Biochemist: The target is a transposase domain (DUF772) from Lachnospiraceae.

Target sequence: MLIQDYLDICDPVLTFDRFMGEIELEKYLKNIPQHYTGRLRYDPVSMLKTVLFGFMANGYISLRELEEQCRVNLRFMYLMNHQTPSYRTFGYFIDEGVGYKAFPRNVLRIFCNLFIRLL

Starting minibinder: MEFNAFRLFIRALILSLYSMEEDNDPALVPEIKEALKKADEKINKFSKKEKKIFKKIVKLITKFLDSKKYGNKKAVKKLIKKVQKIIKEL

Co-folded model of the target and the binder:
């Protein structure tokens, strides 16, 4: 049984994920060599959606809270496909998978795109 | 949780201001200005209350960015507090 079977069909996370599918998220991700991705064992697109959803839902979310939400919140479990990255893994993803300097600009660009689609 | 486009945009702006406070990255200035311009193009899609709040926020942020005070962490922190106070009117 899929996690979305426990979510309302109108749940914000399902709407969020549908709109994320219309954005080419991969262009905001760095290409990390496979042998260095031992710390980043998770799908980068899933990681990005989870981080973005956390900021969207809470306005601000710490890396430790993001880790906890992946363990206890059906919406975050849906985005991370039942996986629970540690707060350190999320930190590494932001710093290396997206790029520390690029992350705020990319978040702003992505949320602006999502904002336009919601209107 | 409500899935609201205006609240999403405001959260993105606030996150960018926190980043400006922490990292003092001048590359965020043109990105914030462009985001405000794009939102202004959609202003007629906002509720009456959202329009009022948006106009206050645009004026405040644009004036701050034009003053070039974004290199001063204390000034950025003060701006963030002002923006958050305006948003509480929602």
């Amino acid at each position: 049984m899929l996690i979305q079977d426990y979510l309302d069909i109108c749940d914000p996370v399902l709407t969020f994920d549908r709109f994320m599918g219309e954005i080419e998220l991969e262009k905001y991700l760095k290409n990390i060599p496979q042998h260095y991705t031992g710390r980043l064992r998770y799908d980068p697109v899933s990681m990005l959606k989870t981080v973005l959803f956390g900021f969207m839902a809470n306005g601000y979310i710490s890396l430790r809270e993001l880790e906890e939400q992946c363990r206890v919140n059906l919406r975050f479990m849906y985005l991370m496909n039942h996986q629970t990255p540690s707060y350190r893994t999320f930190g590494y993803f932001i710093d290396e998978g997206v790029g520390y300097k690029a992350f705020p600009r990319n978040v702003l660009r992505i949320f602006c795109n999502l904002f336009i689609r919601l209107l | 949780m409500e899935f609201n486009a205006f609240r999403l945009f405001i959260r993105a702006l606030i996150l960018s201001l926190y980043s400006m406070e922490e990292d003092n990255d001048p590359a965020l200035v043109p990105e914030i200005k462009e985001a405000l311009k794009k939102a202004d193009e959609k202003i007629n899609k906002f509720s009456k209350k959202e329009k009022k709040i948006f106009k206050k926020i645009v004026k405040l942020i644009t004036k701050f960015l034009d003053s070039k005070k974004y290199g001063n962490k204390k000034a950025v922190k003060k701006l963030i507090k002002k923006v958050q106070k305006i948003i509480k009117e929602l």

Structural biologist: The structures and binding outcomes here are all computer predictions, not measurements.

Biochemist: In your opinion, do L to Y at binder position 8 and D to W at position 23 push predicted affinity up or down?

Structural biologist: Far down, so the starting design remains the reference. There, L8 in the first helix rests against target M56 and F111, and D23 against target Y100. The variant has no reliable placement, so crowding by either larger ring is only a guess.

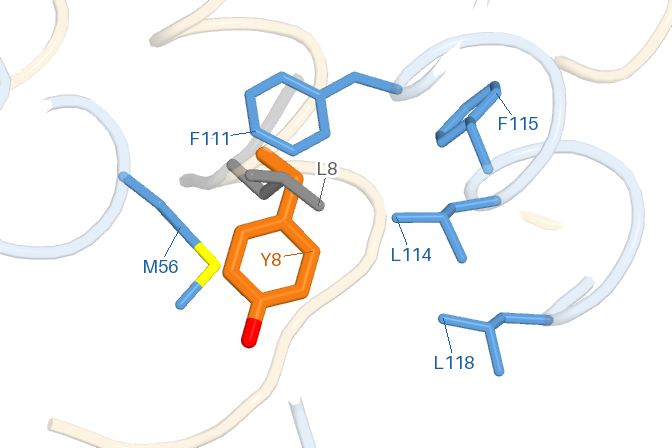
L to Y at position 8 near target M56, F111 and F115, with the old side chain gray, the new one orange and target residues blue. Each close-up shows one of several predicted models, with close polar atoms joined by dashes; the text counts only contacts that most of the models share.

Biochemist: What happens to affinity with A to D at position 27?

Structural biologist: Predicted affinity rises, and this becomes the reference. In the second helix, A27 only grazes target R105, and D27 makes no lasting target contact. A negative charge near that arginine might help, but the contacts don't explain the gain.

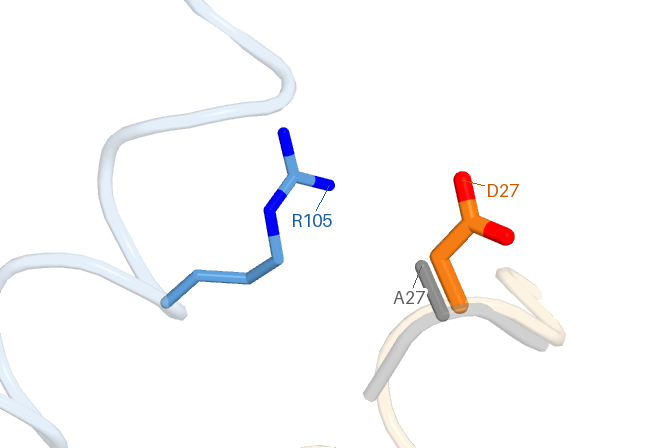
A to D at position 27 beside target R105.

Biochemist: Do F to I at position 3 and F to D at position 9 strengthen binding?

Structural biologist: No, predicted binding gets much weaker, and both are dropped. The binder's F3, in the opening loop, lies against target P12, T15, F16, F19, L114 and L118, while its F9 covers L108, F111, C112 and F115. The variant finds no dependable pose. Removing two rings and putting a charge against a greasy surface could each be costly.

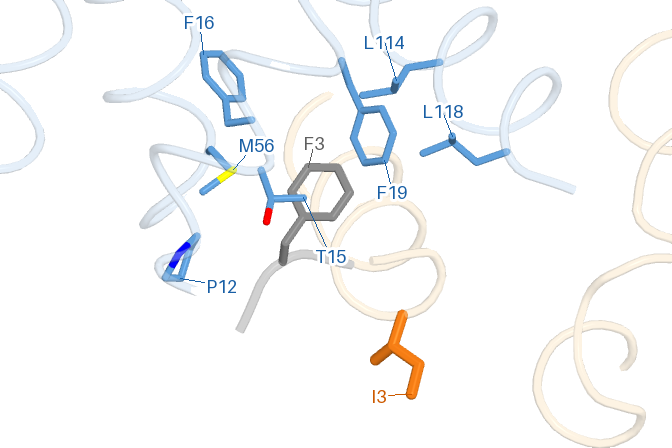
F to I at position 3, overlaid on the earlier design's pose, near target F16, F19 and L114.

Biochemist: Would you expect R to L at position 11 to bind less well than the reference?

Structural biologist: Yes, it is predicted to bind far less well, so arginine stays. From the first helix, R11 hydrogen-bonds to the backbone of target M56. Leucine's side chain cannot do that and merely brushes F55 and M56, which suggests the polar link matters.

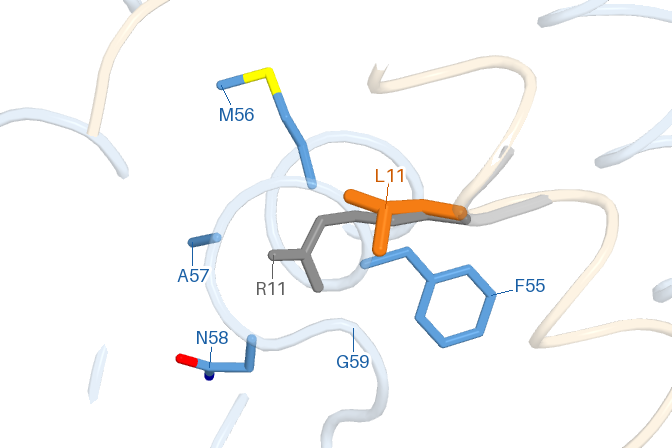
R to L at position 11 near target F55 and M56.

Biochemist: Suppose we have F to N at position 3 and L to W at position 8. Is the binder poorer?

Structural biologist: Yes, much poorer in the prediction, and neither is kept. The binder's W8 retains target M56 and F111 and adds F16, F19 and L114, but N3 has no stable contact. The tryptophan reaches residues that F3 used to cover, apparently without replacing it, though the two effects can't be separated.

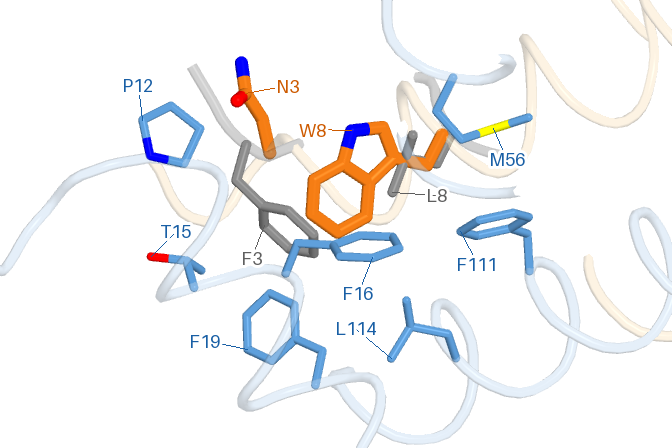
L to W at position 8 and F to N at position 3 near target F16, F19, M56 and F111.

Biochemist: Tell me whether A to P at position 5 with L to F at position 15 raises, lowers or preserves binding.

Structural biologist: The pair raises predicted binding and gives a new reference. Early in the first helix, where proline is often tolerated, P5 adds target L118 to alanine's contact with F115. The binder's F15 keeps target F55 and V107 and gains F103 and P104. Either extension of the nonpolar contact could be responsible.

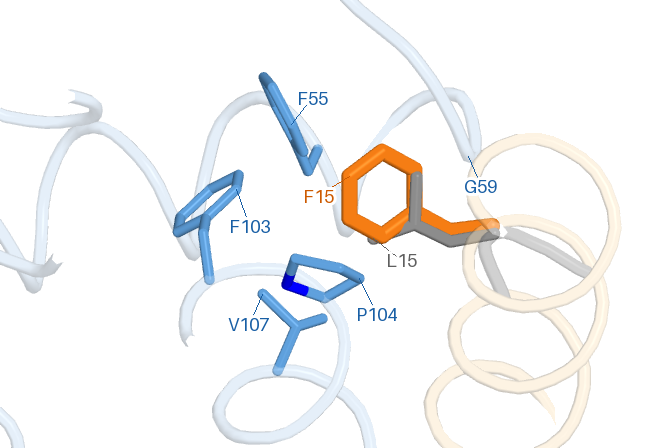
L to F at position 15 among target F55, F103, P104 and V107.

Biochemist: Which way do L to K at position 28 and F to Q at position 46 move affinity?

Structural biologist: Down, by the prediction, so both are discarded. In the second helix, L28 sits against target P104 and R105, whereas K28 only skims K101, perhaps repelled by those positive charges. In the following loop, Q46 still meets target F115 and L119, but is more polar than phenylalanine. Both may contribute.

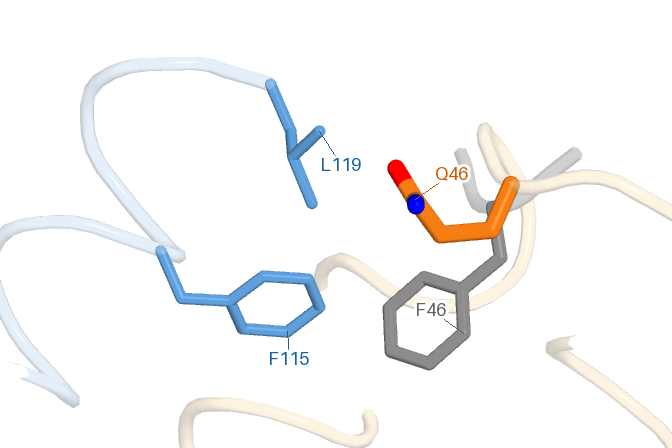
F to Q at position 46 beside target F115 and L119.

Biochemist: What becomes of affinity with F to M at position 9?

Structural biologist: Predicted affinity falls sharply, so the reference stands. Methionine keeps target C112 and F115 but loses L108, and the binder's F3, F6 and A12 each lose a contact too. Being hydrophobic seems insufficient here; a flat, rigid ring may seat the helix better.

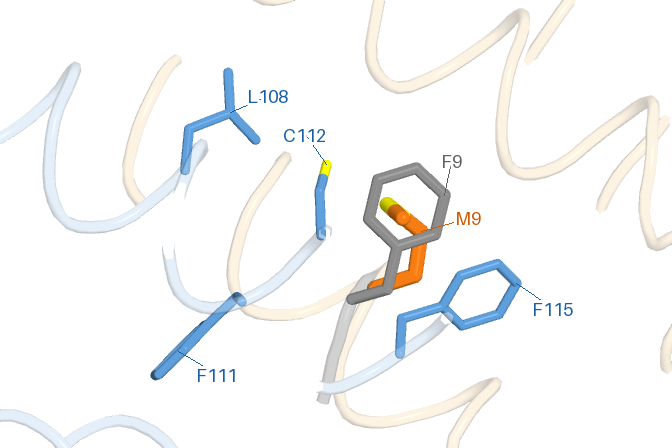
F to M at position 9 near target L108, C112 and F115.

Biochemist: Does F to V at position 15 strengthen binding?

Structural biologist: No, modelled binding weakens, and phenylalanine stays. Of target F55, F103, P104 and V107, valine reaches only F55. It is probably too short to fill that nonpolar site.

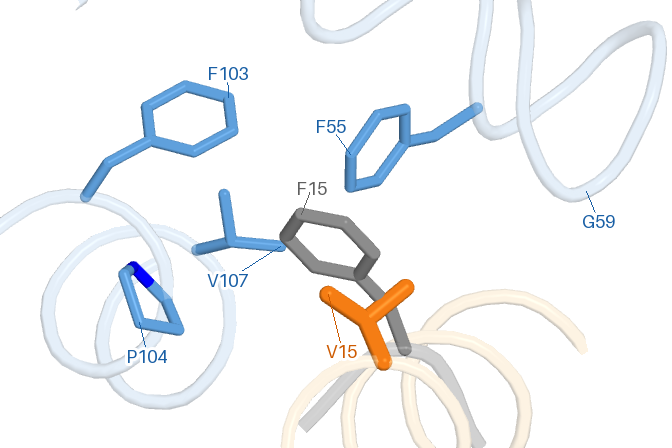
F to V at position 15 near target F55, F103, P104 and V107.

Biochemist: Is the variant with K to I at position 45 predicted to bind less well than the reference?

Structural biologist: Yes, its predicted binding is weaker, so lysine remains. Both side chains touch target L119 from the end of the second helix. The binder's F3, A35 and K42 each lose a contact, while its D25 gains a salt bridge to R105. The local contacts don't explain the decline.

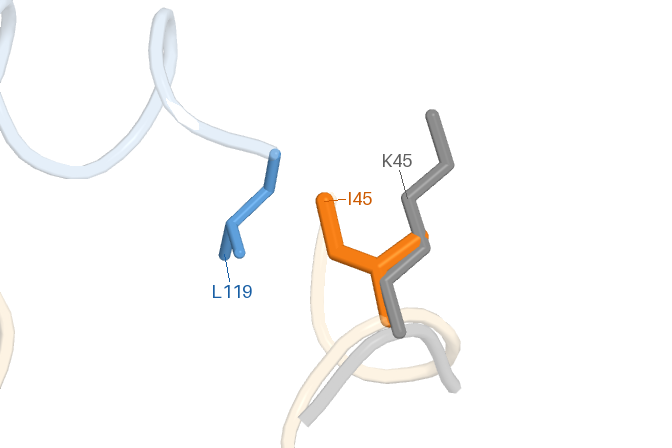
K to I at position 45 beside target L119.

Biochemist: Suppose we make S to Y at position 16 and D to N at position 25. Is that a poorer binder?

Structural biologist: Yes, it is predicted to be poorer and is set aside. In the first helix, S16 hardly reaches target L108, while Y16 lies against P104, R105 and L108. But neutralizing the loop residue D25 removes its salt bridge to target K101, and the binder's L28 loses R105. Lost charge pairing or crowding may outweigh the added contact.

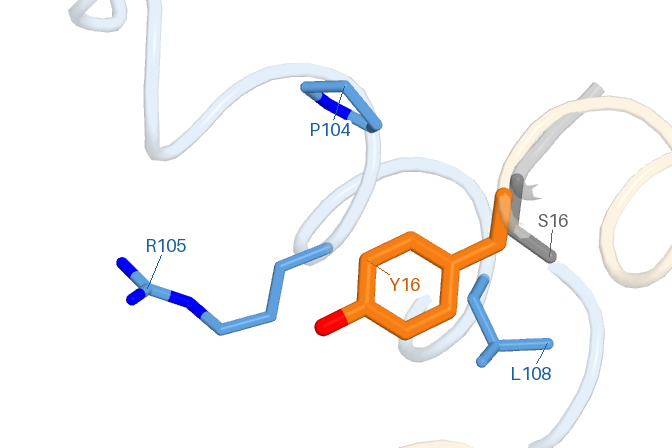
S to Y at position 16 near target P104, R105 and L108.

Biochemist: Does L to A at position 13 raise, lower or preserve binding?

Structural biologist: It greatly lowers predicted binding, so leucine stays. From the first helix, L13 rests on target L108, which alanine no longer reaches. New contacts elsewhere don't compensate. The leucine may seal this part of the interface and perhaps also support the binder's fold.

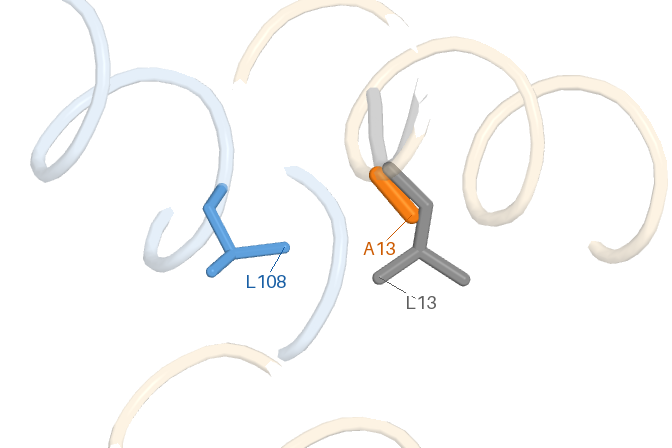
L to A at position 13 beside target L108.

Biochemist: What is your view of P to N at position 5: affinity up or down?

Structural biologist: Far down in the prediction, and proline is retained. The binder's P5 nestles against target F115 and L118, whereas the asparagine variant cannot be placed with confidence. A polar amide plausibly suits that oily patch poorly.

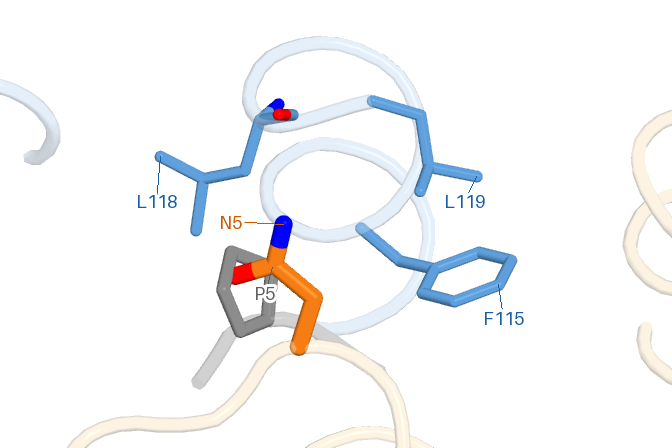
P to N at position 5 near target F115, L118 and L119.

Biochemist: What happens with P to Y at position 5 and L to I at position 28?

Structural biologist: Predicted affinity falls steeply, and neither carries forward. The binder's I28 keeps leucine's partners, target P104 and R105. Its Y5 adds target F19 and L114, but its F3 loses L114 and L118, and its M1 loses F53. I suspect the tyrosine displaces the opening loop, though it isn't tested alone.

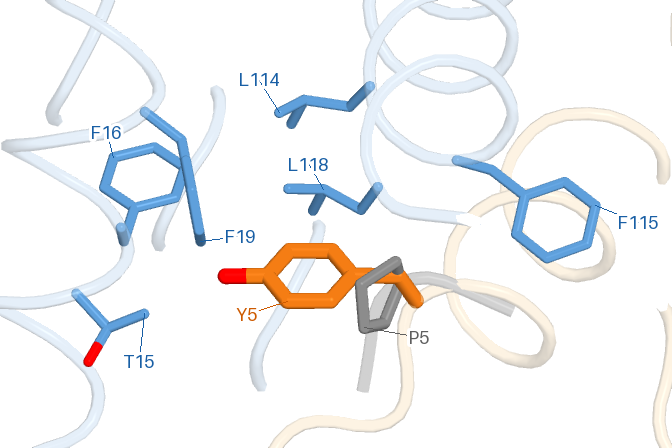
P to Y at position 5 near target F19, L114, F115 and L118.

Biochemist: Does E to Y at position 31 strengthen binding?

Structural biologist: No, predicted binding stays about the same, and the reference keeps glutamate. In the second helix, E31 touches target R105 and forms a salt bridge with R109. Tyrosine lies against both arginines and hydrogen-bonds to R105, apparently an even trade.

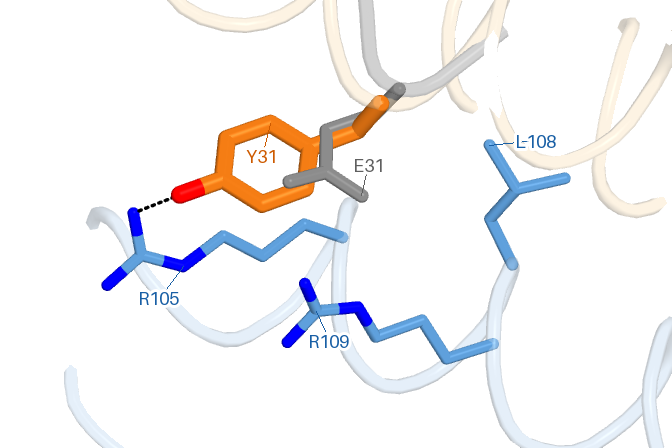
E to Y at position 31 near target R105 and R109.

Biochemist: Should F to V at position 46 bind less well than the reference?

Structural biologist: No, comparable binding is expected, and the reference is unchanged. Valine still contacts target F115 and L119, so a ring seems unnecessary at this loop position.

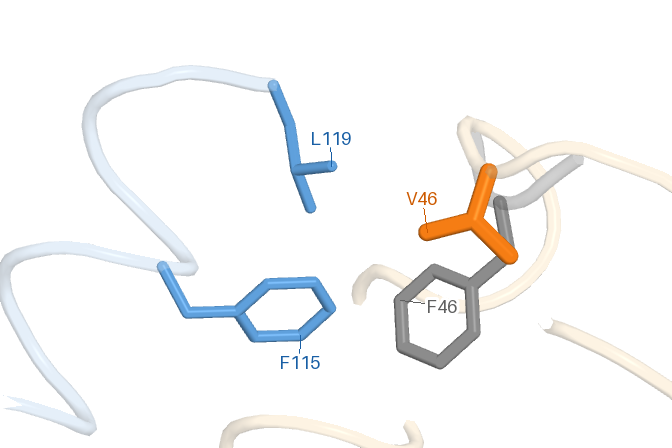
F to V at position 46 beside target F115 and L119.

Biochemist: Suppose F to Y at position 9 comes with E to Q at position 50. Does the binder become poorer?

Structural biologist: No, it is predicted to be better, and becomes the reference. The binder's Y9 keeps a ring against target C112 and F115, exchanging L108 for F111. In the third helix, E50 grazes target F115, and Q50 only brushes F115 and L119. The binder's R11 also gains a hydrogen bond to the backbone of target F55, which its L8 now touches. The helix may sit more snugly, but neither mutation can take sole credit.

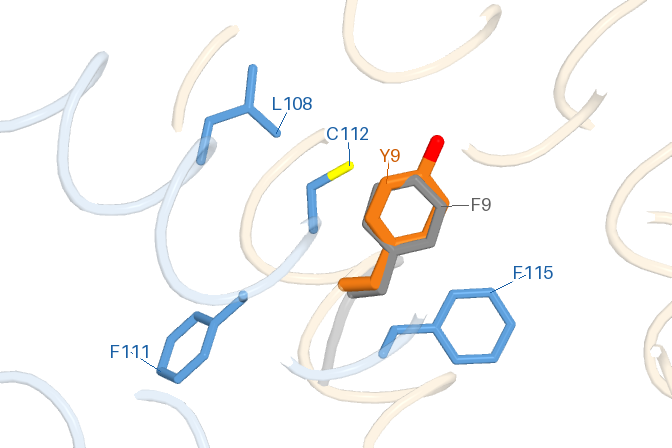
F to Y at position 9 near target L108, F111, C112 and F115.

Biochemist: Tell me whether L to F at position 8 with R to I at position 11 raises, lowers or preserves binding.

Structural biologist: It lowers predicted binding, and both are dropped. The binder's F8 keeps target M56 and F111 but loses F55. Its I11 still touches target G59 but lacks arginine's hydrogen bonds to the F55 and M56 backbone. That echoes the step with leucine at 11, although F8 may share the blame.

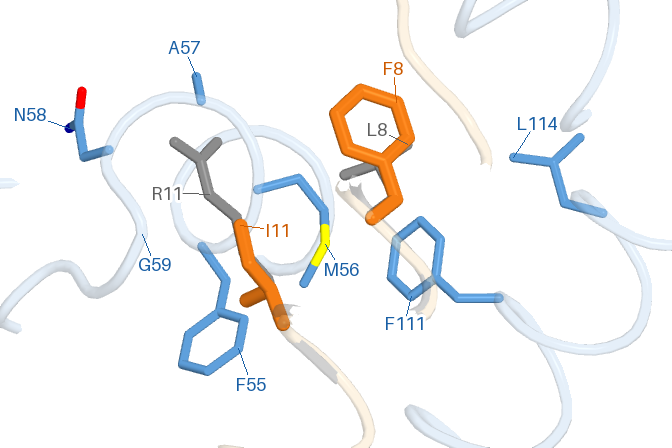
R to I at position 11 and L to F at position 8 near target F55, M56, G59 and F111.

Biochemist: Do F to W at position 15 and Q to D at position 50 push affinity up or down?

Structural biologist: Down, according to the prediction, so the reference holds. The binder's W15 keeps target F55, P104 and V107 but loses F103, and D50 has no persistent contact. The new contacts that L8, Y9 and R11 gained in the reference vanish too. Tryptophan may be too bulky, or the added charge unhelpful.

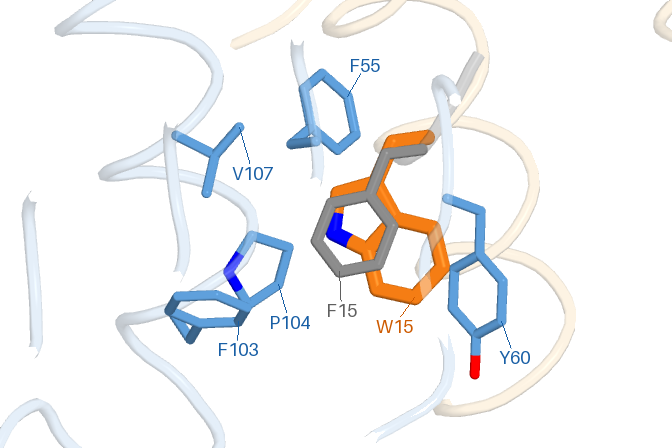
F to W at position 15 near target F55, F103, P104 and V107.

Biochemist: Which design comes out best overall?

Structural biologist: The one carrying A to P at position 5, F to Y at 9, L to F at 15, A to D at 27 and E to Q at 50. It is predicted to bind far better than the start, with a confidently modelled interface.

Final sequence: MEFNPFRLYIRALIFSLYSMEEDNDPDLVPEIKEALKKADEKINKFSKKQKKIFKKIVKLITKFLDSKKYGNKKAVKKLIKKVQKIIKEL

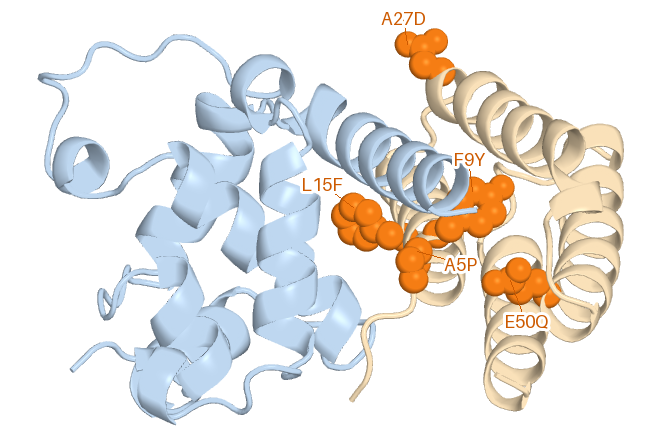
The final complex, with the target pale blue, the binder pale orange and side chains that differ from the start as orange spheres.

Biochemist: So what does this target want from a binder?

Structural biologist: The predictions favor closely fitted hydrophobic side chains, mainly from the opening loop and first helix. That means an aromatic ring at binder position 9 against target F111, C112 and F115, leucine at 13 against L108, and phenylalanine at 15 between F55 and F103. Arginine at 11 supplies hydrogen bonds to the target's backbone. Largely on the evidence of paired mutations, they also favor phenylalanine at 3, compact proline at 5 and leucine at 8.

Around the edge, they favor keeping lysine at 45 and acidic residues near the target's K101, R105 and R109, though 31 also accepts tyrosine and 46 accepts valine. They disfavor shrinking 13 or 15, losing the ring at 9, making 11 purely hydrophobic, or putting asparagine at 5. Designs with bigger rings at 5, 8, 15 or 16 also fare worse, always alongside a second mutation, so touching more of the target is no guarantee of better predicted binding.